Student: The target is a four helix bundle protein from Gemmatimonadota: MGDFRKLVAWQEAKRLAVLSRDAISTLPRDEAFALGAQWRRAAYSVSLNIAEGATQSSPRQFRRYLEIAKGSLDELQGVLELAEALGYVSGTRLSELRLARTHCARLVTGLTRRIAALSGNASPRNASSGNR

The starting nanobody is: QWQLVESGGGLVQAGGSLRLSCTASGFTVKGLFFGWYRQTAGNEREWVAFITSIDQISYADSVKGRFTISRDNAKNTVYLQMNSLKPEDTAVYYCATFDEREFDDKVYWGQGTPVTVSS

The predicted pose of the binder on its target:
Amino acid sequence: MGDFRKLVAWQEAKRLAVLSRDAISTLPRDEAFALGAQWRRAAYSVSLNIAEGATQSSPRQFRRYLEIAKGSLDELQGVLELAEALGYVSGTRLSELRLARTHCARLVTGLTRRIAALSGNASPRNASSGNR
Amino acid sequence: QWQLVESGGGLVQAGGSLRLSCTASGFTVKGLFFGWYRQTAGNEREWVAFITSIDQISYADSVKGRFTISRDNAKNTVYLQMNSLKPEDTAVYYCATFDEREFDDKVYWGQGTPVTVSS
């Protein structure tokens, strides 16, 4: 029980990591320790933080890891834009990467917001407003 | 249309037990995130128990060992078994749910069921 591999957000993060690994393998050799390293770190961080968060003992701790994953997804948006601008990725590969990143970002953001709403310590005045 | 109907609240003596139910209509409870929350007058809503879409369960420290959350897909209901109740457990109890696959911020709340624990 508590198998993070069944989380939809983790499944999409895994897909993004695989697509990223494949794209990184096509970068020029001089990018392996530059853009490639930054890309790999950000892409793997998404899935690893979702997995770590899913094993936590409270929704607040789960949310904390999801926020880290969201930051890595935001970084990946910049990575993909730069990789396109430098001519490293295009066409179907770029479309798949963008779709996977966007889908994963929506799932992580939605989870984060709703877990925050469900675990909030809002004042009584804000508690009824926070449901909206 | 999605609705959650809570039941099982009431007045109980300290040391007693209650079982709260949260029954869903218009959707199934299988594969959804569920939580139990409580609120006293003039205070923030407090998380009590949480069950994820993959049945990972967690509890607030204040209720751990005394409360048990569970899901019954056949009855389309999520339960909170509350044992060894204390006066500080007095609150209005709410259940809430959402579907991980939805991209919006929508959380569905029950209307609340009051629990009073007398000393």
């Amino acid at each position: 029980m508590g198998d993070f591999r069944k989380l939809v957000a983790w499944q999409e993060a895994k897909r993004l990591a695989v697509l990223s690994r494949d794209a990184i393998s096509t970068l020029p050799r001089d990018e392996a320790f530059a853009l490639g390293a930054q890309w790999r770190r950000a892409a793997y961080s998404v899935s690893l933080n979702i997995a770590e968060g899913a094993t936590q003992s409270s929704p607040r701790q789960f949310r904390r890891y999801l926020e880290i994953a969201k930051g890595s997804l935001d970084e990946l948006q910049g990575v993909l834009e730069l990789a396109e601008a430098l001519g490293y990725v295009s066409g179907t590969r770029l479309s798949e990467l963008r779709l996977a990143r966007t889908h994963c970002a929506r799932l992580v953001t939605g989870l984060t917001r709703r877990i925050a709403a469900l675990s909030g310590n809002a004042s009584p005045r804000n508690a009824s407003s926070g449901n909206r | 249309q999605w609705q959650l109907v809570e039941s099982g609240g009431g007045l109980v003596q300290a040391g007693g037990s209650l079982r709260l139910s949260c029954t869903a209509s218009g959707f199934t409870v299988k594969g959804l995130f569920f939580g139990w929350y409580r609120q006293t007058a003039g205070n923030e809503r407090e998380w009590v128990a949480f069950i994820t879409s993959i049945d990972q369960i967690s509890y607030a420290d204040s209720v751990k060992g005394r409360f048990t959350i569970s899901r019954d897909n056949a009855k389309n209901t999520v339960y909170l078994q509350m044992n060894s109740l204390k006066p500080e457990d007095t609150a209005v109890y709410y259940c809430a749910t959402f579907d991980e696959r939805e991209f919006d911020d929508k959380v569905y709340w029950g209307q609340g069921t009051p629990v009073t624990v007398s000393s």

Tutor: Every structure and binding effect discussed here is computed, not measured.

Student: Numbering each chain sequentially, I'm thinking about glutamine 56 to asparagine with glutamate 100 to valine in the binder. Gln56 hydrogen-bonds to the target backbone at Ala54 and Gln56, and Glu100 does so at Val8 and Ala9. Worth it?

Tutor: Probably not; binding is predicted to fall. The mutant has no reliable pose. Asparagine has less reach and valine's side chain cannot hydrogen-bond, so either might loosen an anchor.

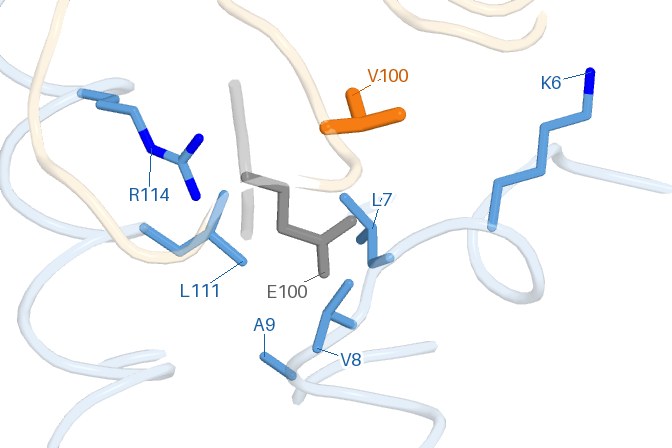
Glutamate 100 to valine near target Val8 and Ala9, with the old side chain gray, the new one orange and target residues blue. These views use one predicted model apiece and draw its polar contacts as dashes; the text counts only contacts that most of the models share.

Student: Say whether glutamine 56 to serine, at that same backbone contact, hurts or helps binding.

Tutor: Neither, by prediction, so the starting design stays. Ser56 hydrogen-bonds to the backbone of target Gly2 and Ala54, which may make up for the contacts it gives up.

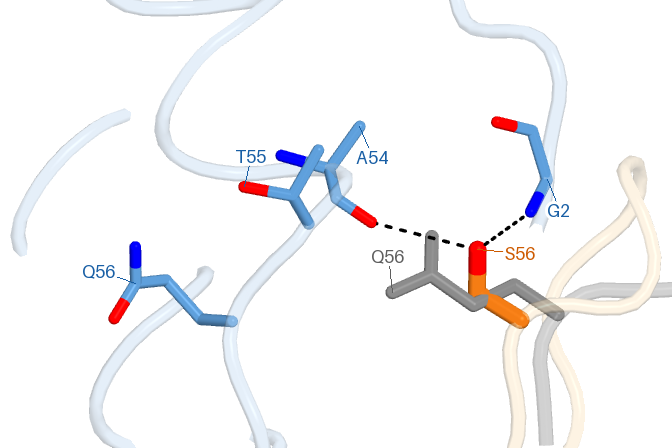
Glutamine 56 to serine, with target Gly2, Ala54, Thr55 and Gln56.

Student: Would tyrosine 59 to phenylalanine with phenylalanine 98 to tryptophan make the binder better? Tyr59 grazes target Ser57, while Phe98 rests against target Leu111, Arg114, Ile115 and Leu118.

Tutor: Probably not; it looks worse in the prediction, and its placement is uncertain. Tryptophan may be too bulky for that helix face, though the lost hydroxyl could also matter.

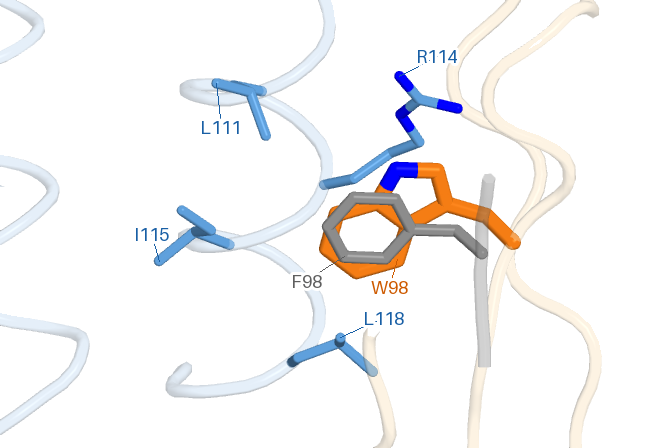
Phenylalanine 98 to tryptophan, overlaid beside target Leu111, Arg114, Ile115 and Leu118.

Student: Would tyrosine 59 to alanine with phenylalanine 103 to tryptophan be a gain or a loss? Tyr59 has that light contact, and Phe103 lies against target Arg106 and Leu107.

Tutor: A predicted loss, with no dependable pose. Both mutants that replace Tyr59 also enlarge an aromatic ring elsewhere, so the causes cannot be separated.

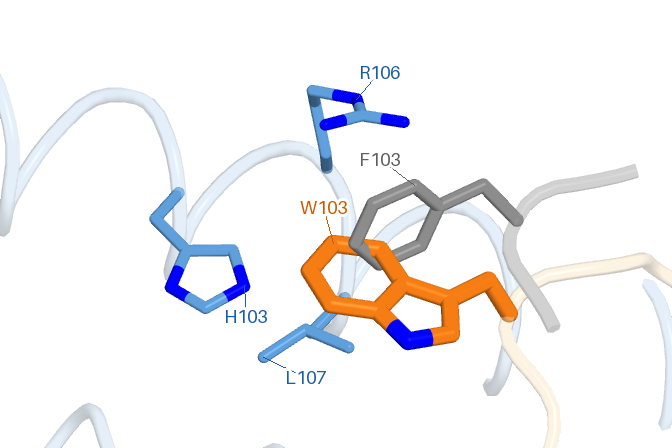
Phenylalanine 103 to tryptophan, with target His103, Arg106 and Leu107.

Student: Consider glutamine 56 to arginine with phenylalanine 103 to leucine, changing the backbone-bonding residue and that same ring. Worth it?

Tutor: Probably not; weaker binding is predicted, and the new contacts are unclear. Arginine may be too long for glutamine's niche, but this pair alone cannot show which substitution is responsible.

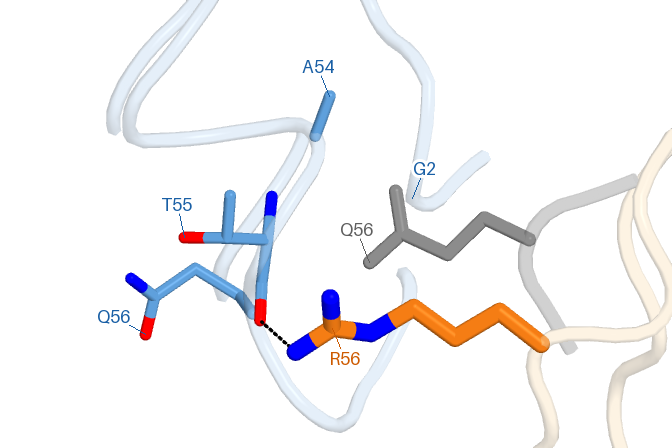
Glutamine 56 to arginine, with target Gly2, Ala54, Thr55 and Gln56.

Student: Does glutamate 102 to aspartate hurt or help? This CDR3 residue hydrogen-bonds through its backbone to target Arg114.

Tutor: It helps predicted binding and becomes the running best. Asp102 only brushes Arg114, but binder Arg101 now meets target Val8, and binder Ser58 hydrogen-bonds to the backbone of target Ser57. The shorter side chain may let the loops settle differently while keeping the charge.

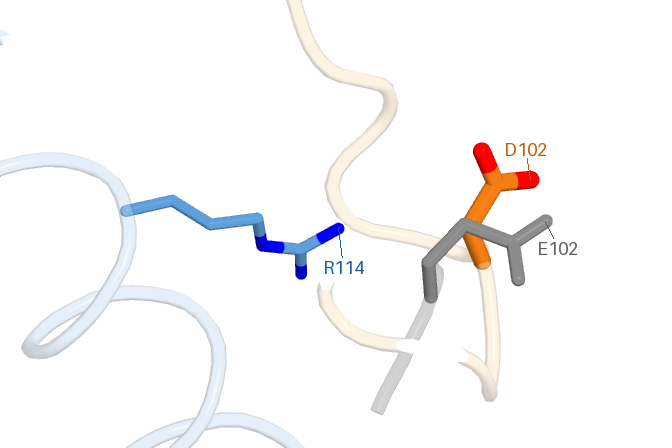
Glutamate 102 to aspartate, with target Arg114.

Student: Would lysine 106 to arginine with valine 107 to asparagine improve the binder? Lys106 skims target Arg114, and Val107 sits against target Arg114 and Leu118.

Tutor: Probably not; it is predicted to be far worse, without a trustworthy pose. A polar amide plausibly suits the greasy surface of Leu118 poorly, although the arginine may contribute.

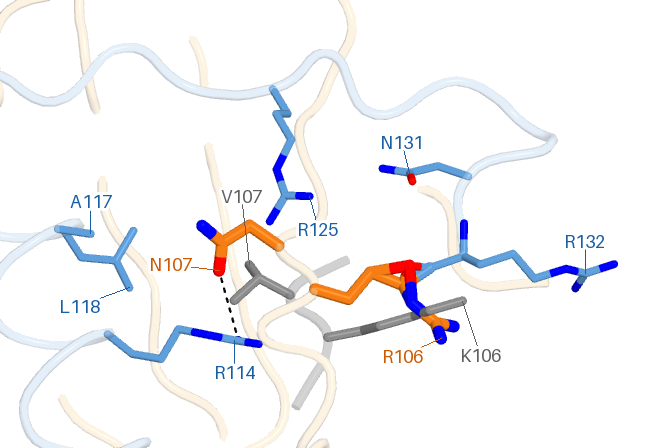
Valine 107 to asparagine and lysine 106 to arginine, with target residues including Arg114 and Leu118.

Student: Is leucine 32 to asparagine with phenylalanine 103 to leucine a gain or a loss? Leu32, in CDR1, has no lasting target contact, and Phe103 now leans on target Arg106.

Tutor: A large predicted gain, and both join Asp102 in the running best. Asn32 has no lasting contact either, while Leu103 reaches target Arg106 and Leu107. The pose shifts: binder Phe33 gains target Ile115, and binder Trp47 leaves target Ser58 and Pro59 for Gly120 and a hydrogen bond to the Leu118 backbone. That reseating may explain the gain. Leu103 also appears in the poorer mutant with Arg56, so its partner or background seems to matter, and neither substitution earns sole credit.

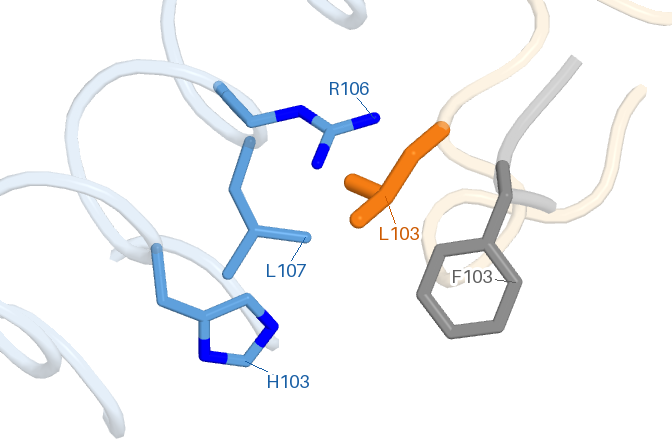
Phenylalanine 103 to leucine, with target His103, Arg106 and Leu107.

Student: How about phenylalanine 33 to methionine with isoleucine 57 to leucine? Phe33 nestles among target Phe62, Leu111 and Ile115, while Ile57 grazes target Ser57 and Pro59. Worth it?

Tutor: Probably not; binding is predicted to fall sharply, and no convincing pose emerges. Flexible methionine may fill that hydrophobic patch less well than a flat ring, though its effect isn't isolated.

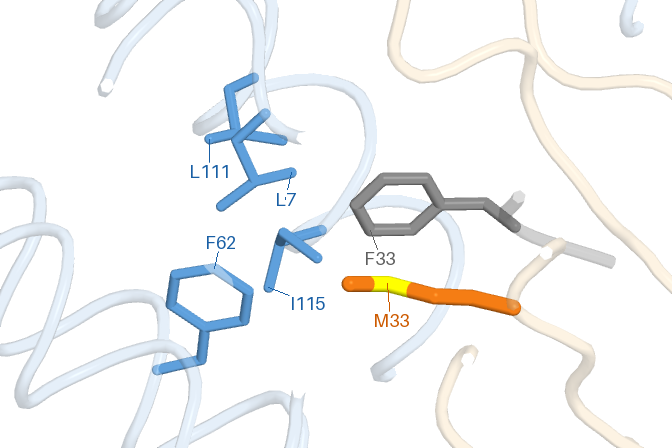
Phenylalanine 33 to methionine, with target Leu7, Phe62, Leu111 and Ile115.

Student: Say whether glutamine 56 to methionine with isoleucine 57 to threonine hurts or helps. Beside the lightly engaged Ile57, binder Gln56 now hydrogen-bonds to the backbone of target Gly53 and Gln56, and lies along target residues 56 to 59 and Phe62.

Tutor: It hurts predicted binding badly. Met56 keeps most of the packing but loses the hydrogen bonds, and Thr57 makes no consistent contact. Those missing bonds are the likely cost, despite a new one from binder Tyr37 to the backbone of target Ala117.

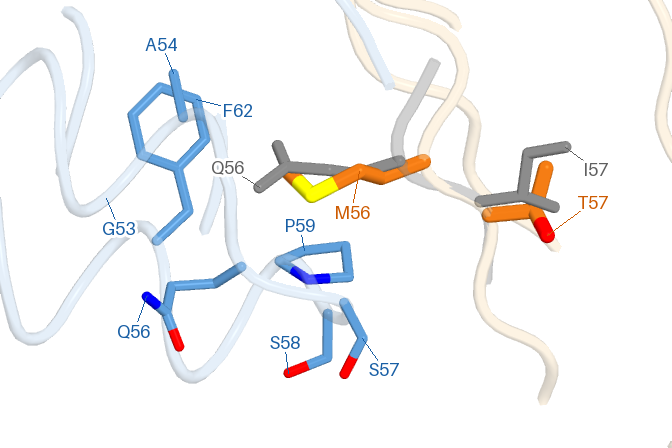
Glutamine 56 to methionine and isoleucine 57 to threonine, with target residues including Gly53, Gln56 and Phe62.

Student: Would phenylalanine 98 to tyrosine with glutamate 100 to lysine make the binder better? Phe98 touches target Leu111, Arg114 and Leu118, and Glu100 still bonds to the backbone of target Val8 and Ala9.

Tutor: Probably not; the prediction looks far worse, with no secure placement. Lysine's side chain cannot accept hydrogen bonds from backbone amides, and it brings positive charge near target Lys6 and Arg114. Tyrosine adds a hydroxyl to a largely nonpolar contact. Either could be responsible.

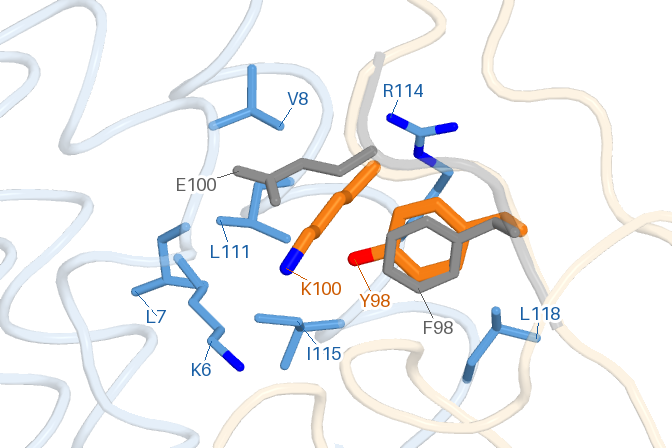
Glutamate 100 to lysine and phenylalanine 98 to tyrosine, overlaid near target Val8, Leu111, Arg114 and Leu118.

Student: Would lysine 30 to serine with leucine 103 to tyrosine be a gain or a loss? Lys30 sits near the like-charged target Lys6, and Leu103 against target Arg106 and Leu107.

Tutor: Neither one, as modelled, so the running best stands. Ser30 removes the charge pairing and just reaches Lys6. Tyr103 keeps leucine's contacts and hydrogen-bonds to target His103. Binder Arg45, however, approaches target Arg132, and that repulsion might offset any benefit.

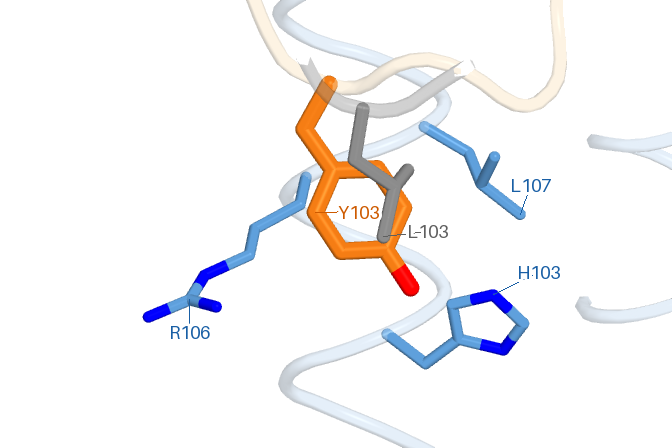
Leucine 103 to tyrosine, with target His103, Arg106 and Leu107.

Student: I'm thinking about valine 29 to isoleucine with glycine 31 to asparagine. Neither CDR1 residue consistently touches the target. Worth it?

Tutor: Probably, yes. A gain in binding is predicted, and both enter the running best. Ile29 still lacks a regular contact, and Asn31 only brushes target Lys6 and Val8. Binder Tyr37 moves its hydrogen bond from the backbone of target Leu118 to Ala117. These contacts don't really explain the gain; a change in loop shape is one possibility.

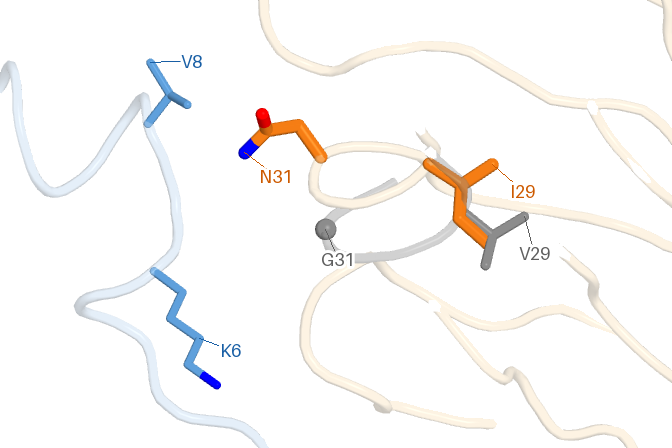
Glycine 31 to asparagine and valine 29 to isoleucine, overlaid beside target Lys6 and Val8.

Student: Does phenylalanine 34 to leucine with isoleucine 54 to asparagine hurt or help? Phe34 hardly reaches target Leu118, while Ile54, in CDR2, tucks against target Gly2, Asp3, Leu7 and Ala54.

Tutor: It hurts predicted binding severely and leaves the pose in doubt. Asparagine may forfeit isoleucine's nonpolar fit against Leu7 and Ala54, though losing the ring at 34 could also unsettle the binder itself.

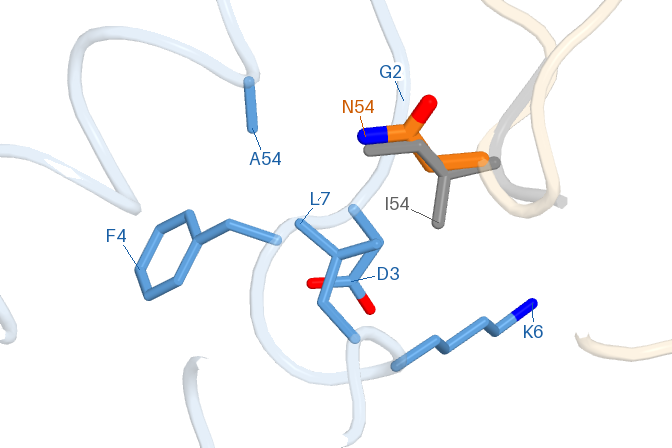
Isoleucine 54 to asparagine, overlaid near target Gly2, Asp3, Leu7 and Ala54.

Student: Would isoleucine 57 to threonine alone make the binder better? Ile57 just grazes target Ser57.

Tutor: Probably not; predicted binding is about the same, and it isn't kept. Thr57 lightly touches target Ser57 and Pro59. This tolerance points to Met56 as the cause of the earlier pair's loss, although the background differs a little.

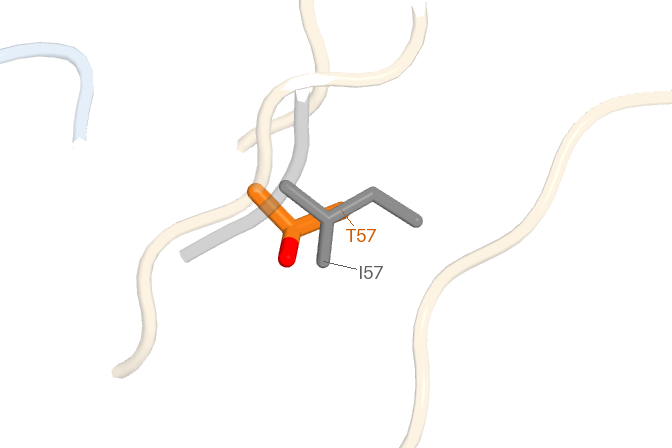
Isoleucine 57 to threonine, with no target residue close enough to be drawn.

Student: Which design is best overall?

Tutor: The one carrying Ile29, Asn31, Asn32, Asp102 and Leu103, with a confidently modelled interface and far better predicted binding than the start: QWQLVESGGGLVQAGGSLRLSCTASGFTIKNNFFGWYRQTAGNEREWVAFITSIDQISYADSVKGRFTISRDNAKNTVYLQMNSLKPEDTAVYYCATFDERDLDDKVYWGQGTPVTVSS

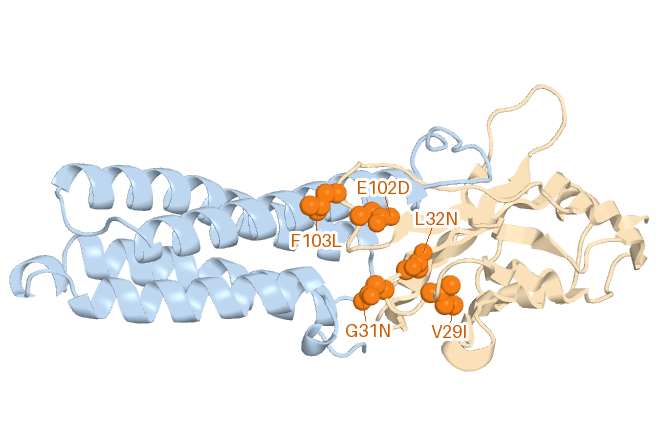
The final complex, with the target pale blue, the binder pale orange and the substituted side chains as orange spheres.

Student: What does this target want from a binder?

Tutor: The predictions favor nonpolar cover for target Leu111, Ile115 and Leu118, supplied by binder Phe33, Phe50, Phe98 and Val107, with Ile54 against target Leu7. They favor hydrogen bonds to the target backbone from Tyr37, Trp47, Gln56 and Glu100, with serine tolerated at 56 in the starting design. Acidic Asp102 and Asp105 pair with target Arg132 and Arg113, respectively. Binder position 103 takes leucine or, alongside Ser30, tyrosine.

They disfavor methionine, arginine or asparagine at binder position 56, valine or lysine at 100, asparagine at 54 or 107, tryptophan at 103, and replacing Phe33 or Phe98. Each of those comes from a double mutant, so these warnings are inferences.